Mutating a nanobody against a Lactobacillaceae helix-turn-helix protein

The target is a helix-turn-helix domain-containing protein from Lactobacillaceae, possibly just one domain of it.

Target sequence: MDDAEKYLRTRSQQDPEFASDYKQAKLNQQLGYAVWQLRNDMGLSVKDFAVKIGQTEQEVSAMEDGSKELTVKELAQIAEKTQRKINFQFS

The site is largely helical, mixing aromatic and small nonpolar side chains with charged ones, many of them acidic. The binder is a 117-residue nanobody.

Starting binder sequence: QVQLQESGGGLVQAGGSLRLSCKASGIILHIFTMTWYRQAPGKERELVALILSLGRTDTVDSVKGRFTISRDNVQNTVYLEMNNLKPEDTAVYYCNARRLLTGEEYWGQGTQVTVSS

Co-folded model of the target and the binder:
Amino acid sequence: MDDAEKYLRTRSQQDPEFASDYKQAKLNQQLGYAVWQLRNDMGLSVKDFAVKIGQTEQEVSAMEDGSKELTVKELAQIAEKTQRKINFQFS
Amino acid sequence: QVQLQESGGGLVQAGGSLRLSCKASGIILHIFTMTWYRQAPGKERELVALILSLGRTDTVDSVKGRFTISRDNVQNTVYLEMNNLKPEDTAVYYCNARRLLTGEEYWGQGTQVTVSS
């Protein structure tokens, strides 16, 4: 059942602040999944990845689970330390 | 194994208060959208309140000002504070966890709330 999806869509249309928080939560989870994929593609534990990118295990876990709001600067630093490129586009 | 366990339901007189709890094991609640639903006999299940992963809460108009959803990340528990209860609030209340990106979803078994006049 998609009752929650219908509710969230309707509420987002009615309340710009709610819409902003909803979009941010969804984006945080999308970015967190990307970080998780990168770490697993490299075959690294949370601990080893944290060392590689100069962060704590707690910070890496928060990135991956979507509870941290990742900045463009942080994404760029992750890409630099892992020798990867970031690509994105507005659609 | 993921488990959501609701508690705190019961029989209460109109105007009374109850606090429902939904304790999770096997998942970390704060990465999910947590939602309370309710279903009265012969009616469709309806959303009552939710809390987004970053903490933003929302409640439906029919319970706004009376019900409050909250989350305790240390206890891995979501609550529904229900005040000024009315007979029309009588229902089985269900806790739901849903991850926005993947749609990964879990349900509790429900807890009965009965409000007598």
């Amino acid at each position: 059942m998609d009752d929650a999806e219908k509710y969230l869509r309707t509420r987002s249309q009615q309340d710009p602040e709610f819409a902003s928080d909803y979009k941010q939560a969804k984006l945080n989870q999308q970015l967190g999944y990307a970080v998780w994929q990168l770490r697993n593609d490299m075959g690294l534990s949370v601990k080893d990845f944290a060392v590689k990118i100069g962060q704590t295990e707690q910070e890496v876990s928060a990135m991956e689970d979507g509870s941290k709001e990742l900045t463009v600067k942080e994404l760029a630093q992750i890409a630099e330390k892992t020798q990867r490129k970031i690509n994105f586009q507005f659609s | 194994q993921v488990q959501l366990q609701e508690s705190g339901g019961g029989l209460v007189q109109a105007g009374g208060s109850l606090r429902l709890s939904c304790k999770a094991s096997g998942i970390i609640l704060h990465i999910f959208t947590m939602t309370w639903y309710r279903q009265a006999p012969g009616k469709e299940r309806e959303l009552v309140a939710l809390i987004l992963s970053l903490g933003r809460t929302d409640t439906v108009d029919s319970v706004k000002g009376r019900f409050t959803i909250s989350r305790d990340n240390v206890q891995n528990t979501v609550y529904l504070e229900m005040n000024n209860l009315k007979p029309e609030d009588t229902a089985v209340y269900y806790c739901n966890a849903r991850r926005l990106l993947t749609g990964e979803e879990y349900w509790g078994q429900g807890t009965q709330v009965t409000v007598s006049s």

The structures here are computed, not measured, so every effect on binding is a prediction. Numbering runs sequentially along each chain rather than by an antibody scheme. Mutations are always in the binder, and each design is built on and compared with the best so far, the template.

1. Leu54Asn changes a CDR2 leucine that lies against target Gln24, Ala25 and Ser67. The design ranks better and becomes the template. Asn54 stays against Ala25 and hydrogen-bonds to the backbone of target Asp21, suggesting that this spot rewards a small polar group.

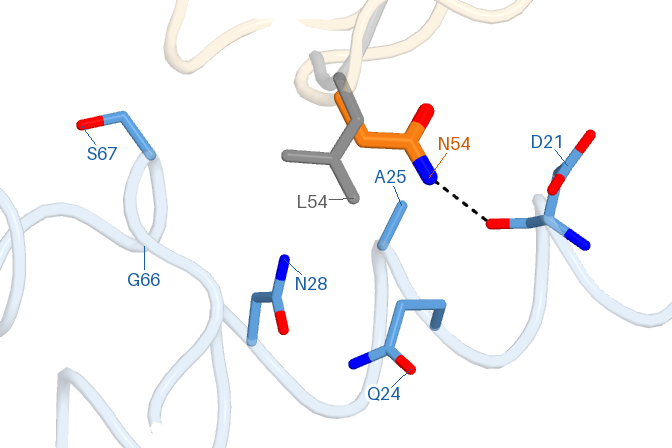
Leu54Asn, with the old side chain in gray, the new in orange, and target residues including Asp21, Gln24, Ala25 and Ser67 in blue. Only one of the repeated predictions is pictured each time, with dashes for its possible hydrogen bonds; the text follows the consensus of the predictions, so the two can differ.

2. Leu101Tyr replaces a CDR3 leucine that touches target Gln29 and Gln30 and bonds to Gln29 through its backbone. Predicted binding is about the same, so the template stays. The tyrosine keeps those contacts and reaches target Tyr33, apparently to little benefit.

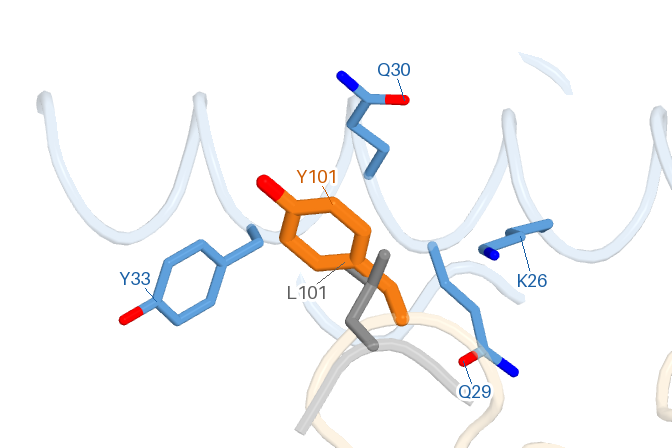
Leu101Tyr beside target Gln29, Gln30 and Tyr33.

3. Asp58Glu lengthens a CDR2 acid that hydrogen-bonds to target Tyr7, forms a salt bridge with Arg11 and rests against Phe18. This design ranks far worse and is dropped. It has no reliable modeled placement, so contacts cannot explain the loss.

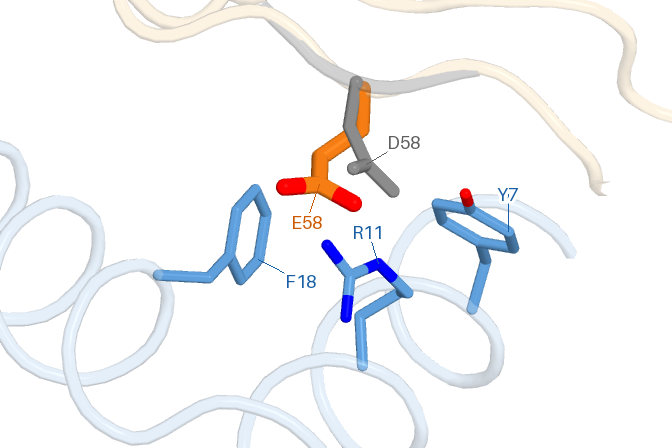
Asp58Glu laid onto the earlier design's pose, with target Tyr7, Arg11 and Phe18.

4. Ser53His puts a ring in place of a CDR2 serine that only grazes target Ala25 and Gln29. Predicted binding is much weaker, and the serine stays. The complex is too uncertain to interpret, though there may be no room for histidine.

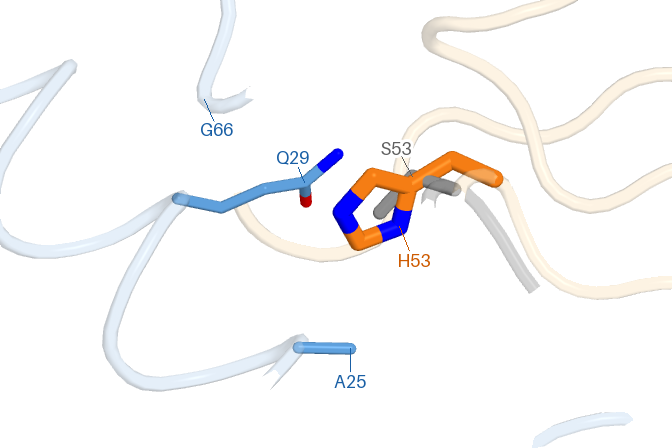
Ser53His near target Ala25, Gln29 and Gly66.

5. Leu29Ser alters a CDR1 residue with no lasting hold on the target. The design ranks far better and is the new template. Ser29 makes no consistent contact either, but neighboring binder His30 now lies against target Tyr33 and Trp36 and hydrogen-bonds to the Glu64 backbone. A few contacts disappear, including that of binder Ile31 with target Asp65. Removing the leucine probably lets the loop settle differently.

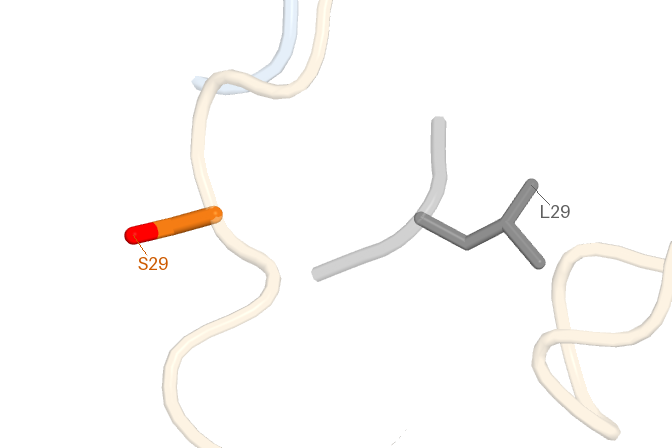
Leu29Ser, with the old binder laid onto the new pose and no target residue near enough to draw.

6. His30Ile/Leu52Phe/Asp58Phe/Leu100Ser changes all three CDRs. His30 and Asp58 make the contacts already described, Leu52 meets target Leu8, Tyr22 and Ala25, and Leu100 meets target Lys26 and Gln29. The combination is expected to reduce affinity sharply and is discarded. No trustworthy pose emerges; lost polar bonds and added bulk are both plausible causes.

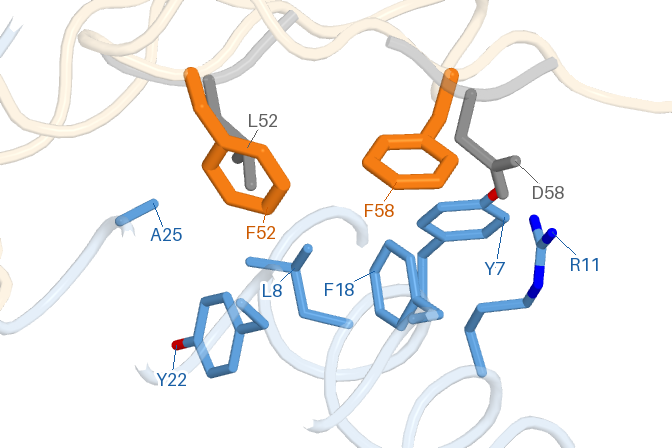
Leu52Phe/Asp58Phe among target Tyr7, Leu8, Arg11, Phe18 and Tyr22.

7. Thr35Ile replaces a CDR1 threonine that just brushes target Ala4. Predicted binding is weaker, and the template stands. Ile35 is equally marginal, but binder His30 loses its hold on target Tyr33, Trp36 and Glu64, which points to an indirect effect on the seating of CDR1.

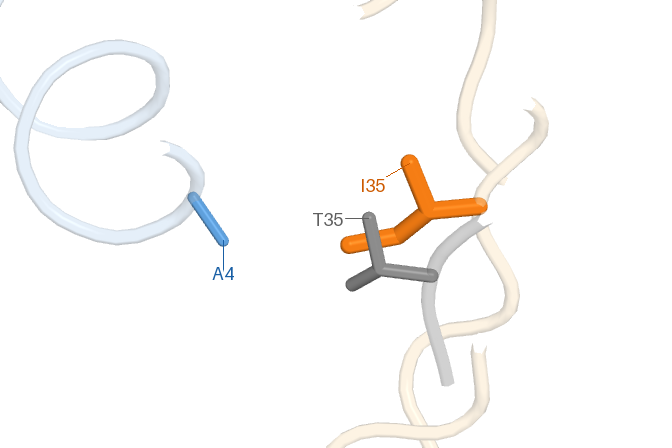
Thr35Ile next to target Ala4.

8. Phe32Met/Leu50Phe/Ser53Gln/Arg56Ser spans CDR1 and CDR2. Phe32 sits against target Tyr22, Ala25, Lys26 and Gln29, and Leu50 against target Tyr7 and Leu8. Ser53 skims the surface, while Arg56 touches target Phe18 and pairs with Asp21. The design ranks far worse and is set aside. Its placement is uncertain, and no single mutation can be blamed.

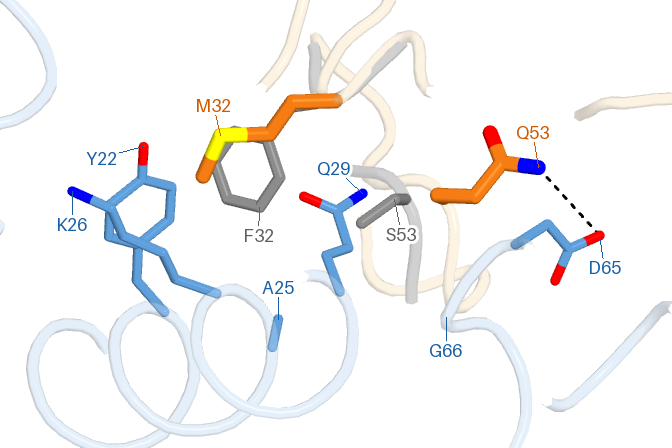
Phe32Met/Ser53Gln with target Tyr22, Ala25, Lys26, Gln29 and Asp65.

9. Leu101Pro substitutes a leucine that in this template touches only target Tyr33. The ranking hardly moves, and leucine is retained. Proline keeps that contact while the binder's hydrogen bonds to target Gln29 rearrange, so the position seems permissive.

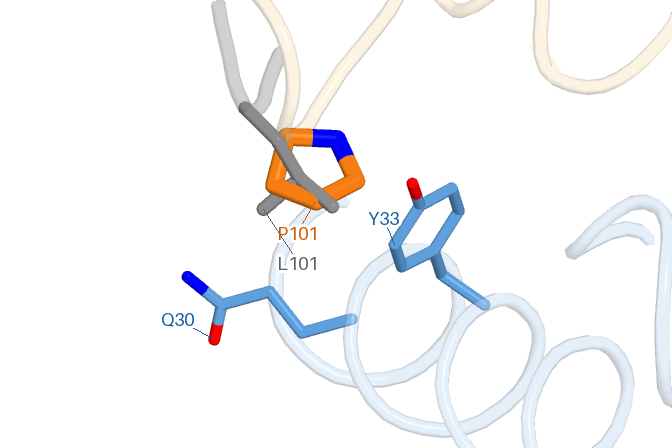
Leu101Pro beside target Gln30 and Tyr33.

10. Phe32Tyr adds a hydroxyl to the ring lodged among target Tyr22, Ala25, Lys26 and Gln29. Predicted binding is far weaker, so phenylalanine stays. Tyr32 has no stable target contact, and binder His30 loses its bond to target Glu64. The niche probably cannot accommodate the extra length or satisfy a buried hydroxyl.

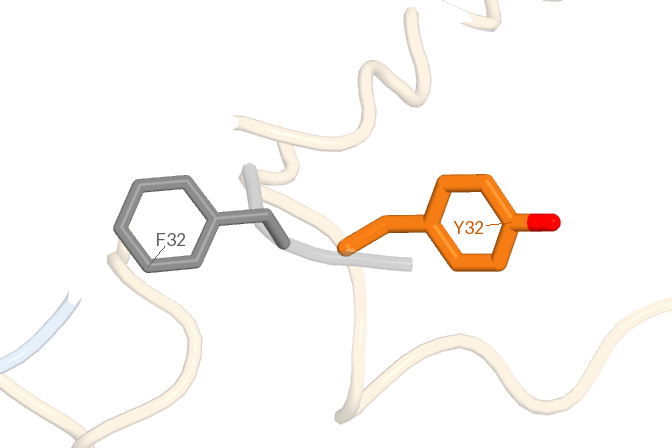
Phe32Tyr, with the old binder superposed on the new pose and no target residue within drawing range.

11. Asp58Glu returns on the Ser29 template, where the aspartate still engages target Tyr7, Arg11 and Phe18. This time the design ranks about the same, and it is not adopted. Glutamate preserves both the hydrogen bond and the salt bridge. The contrast with design 3 suggests that tolerance here depends on the rest of the interface, perhaps on the added CDR1 contacts.

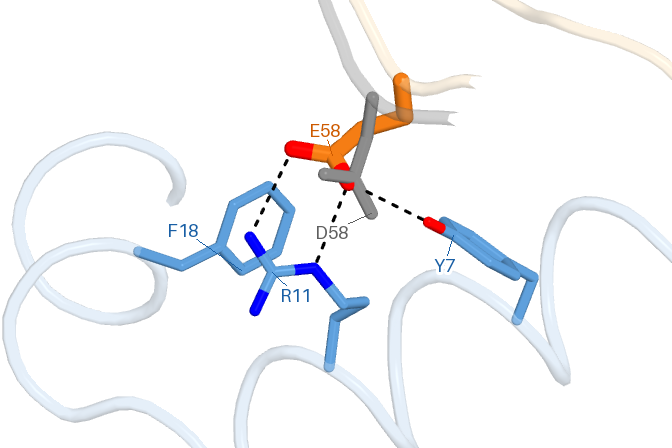
Asp58Glu with target Tyr7, Arg11 and Phe18.

12. Leu50Phe/Asp58Asn/Thr59Ser/Leu100Arg changes three residues around target Tyr7, to which Thr59 bonds through its backbone, and the leucine beside target Lys26 and Gln29. A large loss of affinity is predicted, and the template is unchanged. Asn58 bonds to target Asp15 but gives up Tyr7 and Arg11, and Arg100 brings a positive charge close to Lys26. Phe50 loses target Leu8, and binder Tyr37 loses its bond to target Ala4. Any of these could contribute.

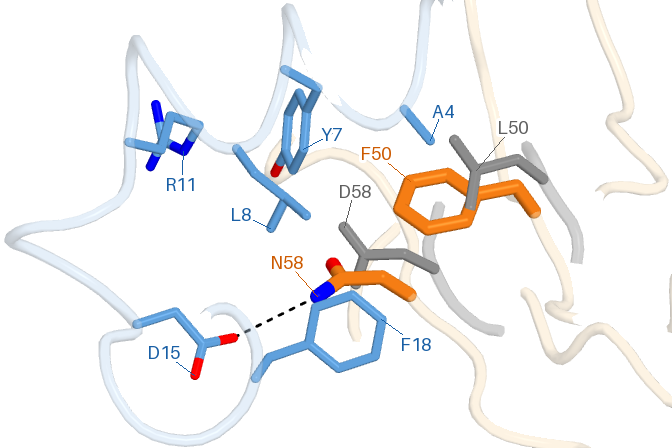
Leu50Phe/Asp58Asn among target Ala4, Tyr7, Leu8, Arg11, Asp15 and Phe18.

13. Phe32Trp/Arg98Tyr/Leu101Phe/Glu105Asp enlarges the ring beside target Tyr22 and alters CDR3. There, Arg98 forms salt bridges with target Asp2 and Glu5, Leu101 touches target Tyr33, and Glu105 lies near Asp2. The design ranks far worse and is not kept. Trp32 and binder His30 both disengage, and Tyr98 hydrogen-bonds to Glu5 without the salt bridges, although Phe101 gains contacts. The echo of design 10 suggests that the larger ring at 32 is part of the problem.

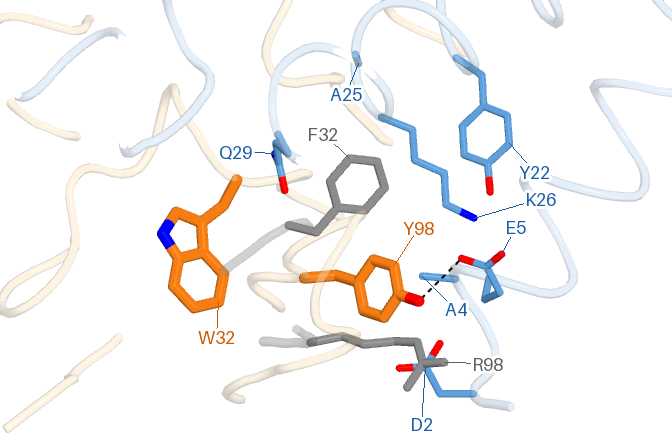
Phe32Trp/Arg98Tyr with target Asp2, Glu5, Tyr22, Ala25, Lys26 and Gln29.

14. Leu50Val/Asn54Asp/Arg56Lys/Leu100Met swaps residues that respectively touch target Tyr7 and Leu8, Ala25, Phe18 and Asp21, and Lys26 and Gln29. Predicted binding is weaker, and none is carried forward. Val50 scarcely reaches its partners, Lys56 loses Phe18 and the Asp21 salt bridge, and Met100 keeps only Lys26, while Asp54 adds target Ser67. Looser packing and lost charge pairing may share responsibility.

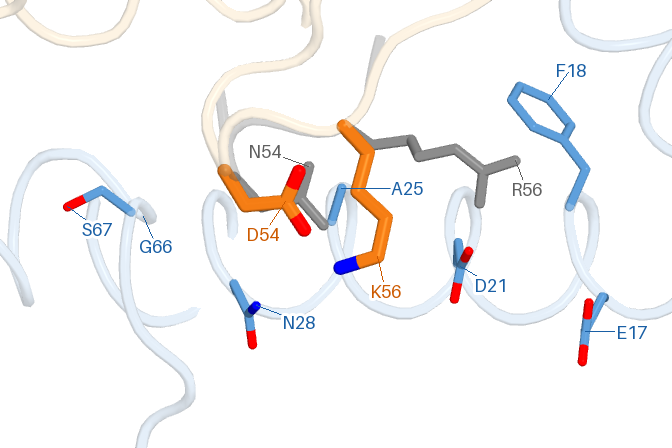
Asn54Asp/Arg56Lys near target Phe18, Asp21, Ala25 and Ser67.

15. Ser29Lys/Ile31Leu/Leu101Tyr/Glu105Lys involves CDR1 and CDR3. Ser29 has no regular partner, Ile31 bonds through its backbone to target Gln29, Leu101 touches target Tyr33, and Glu105 faces the like charge of target Asp2. The design ranks better and becomes the template. Lys29 lies against target Trp36 and forms salt bridges with Glu64 and Asp65, despite nearby target Arg39. Lys105 pairs with Asp2, Leu31 keeps the backbone bond, and Tyr101 meets target Gln30. Better charge matching is the likely reason, though no mutation is tested alone here.

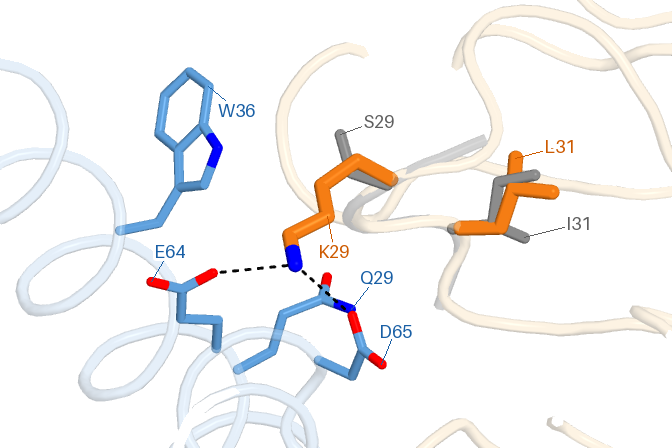
Ser29Lys/Ile31Leu with target Gln29, Trp36, Glu64 and Asp65.

16. Leu50Ile moves the branch point of the side chain resting on target Tyr7 and Leu8. Predicted binding is essentially unchanged, and leucine stays. Isoleucine keeps both contacts, presumably because its size and hydrophobicity are so similar.

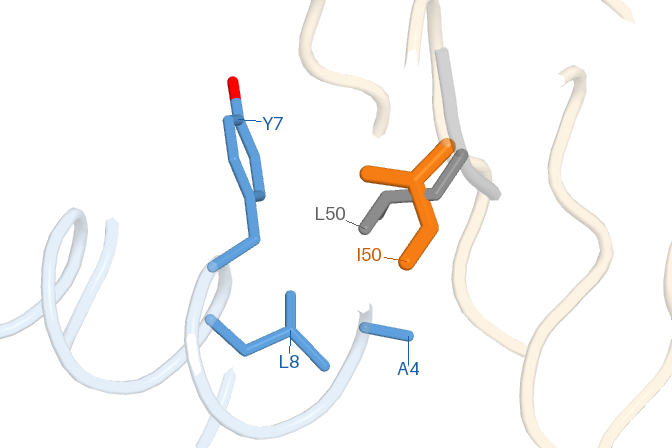
Leu50Ile beside target Ala4, Tyr7 and Leu8.

17. Lys105Glu reverts the lysine paired with target Asp2. The design ranks about level with the template, which keeps its lysine. Glu105 still touches Asp2 despite the like charge. That salt bridge therefore seems to matter little, and the gain in design 15 probably comes from the other mutations, with Lys29 a plausible but unproven source.

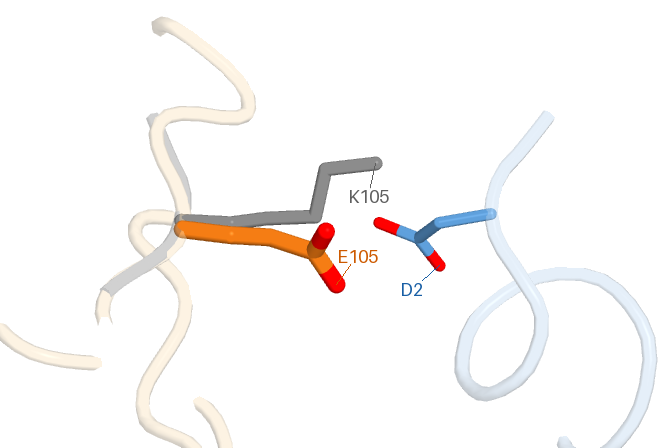
Lys105Glu next to target Asp2.

The best overall is design 15, which carries Leu29Lys/Ile31Leu/Leu54Asn/Leu101Tyr/Glu105Lys relative to the start. It ranks far better than the starting nanobody, and its interface is predicted with confidence.

Final binder sequence: QVQLQESGGGLVQAGGSLRLSCKASGIIKHLFTMTWYRQAPGKERELVALILSNGRTDTVDSVKGRFTISRDNVQNTVYLEMNNLKPEDTAVYYCNARRLYTGEKYWGQGTQVTVSS

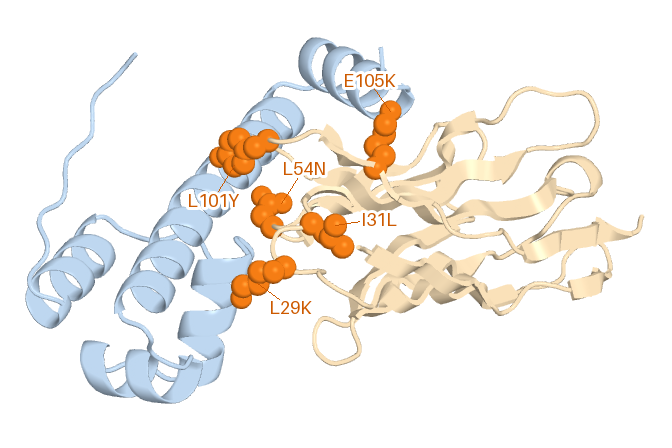
The whole final complex, with the target in pale blue, the binder in pale orange and side chains that differ from the start as orange spheres.

The predictions favor a binder with a closely fitted hydrophobic center: phenylalanine at 32 against the target helix from Tyr22 to Gln29, leucine or isoleucine at 50 against target Tyr7 and Leu8, and leucine retained at 52. Binder framework residues Tyr37, Leu47 and Val60 extend this surface around target Ala4 and Tyr7.

Around that center, they favor asparagine at 54 and an acid at 58 facing target Tyr7 and Arg11, with aspartate the safer choice. Binder Arg56 and Arg98 pair with target acids and seem worth keeping, though they change only in combinations. In CDR1, the models prefer serine or lysine to leucine at 29, with binder His30 seated against target Tyr33 and Trp36. Positions 101 and 105 are forgiving. The changes to avoid are a larger ring at 32, histidine at 53, isoleucine at 35 and, less certainly, loss of the charge at 58.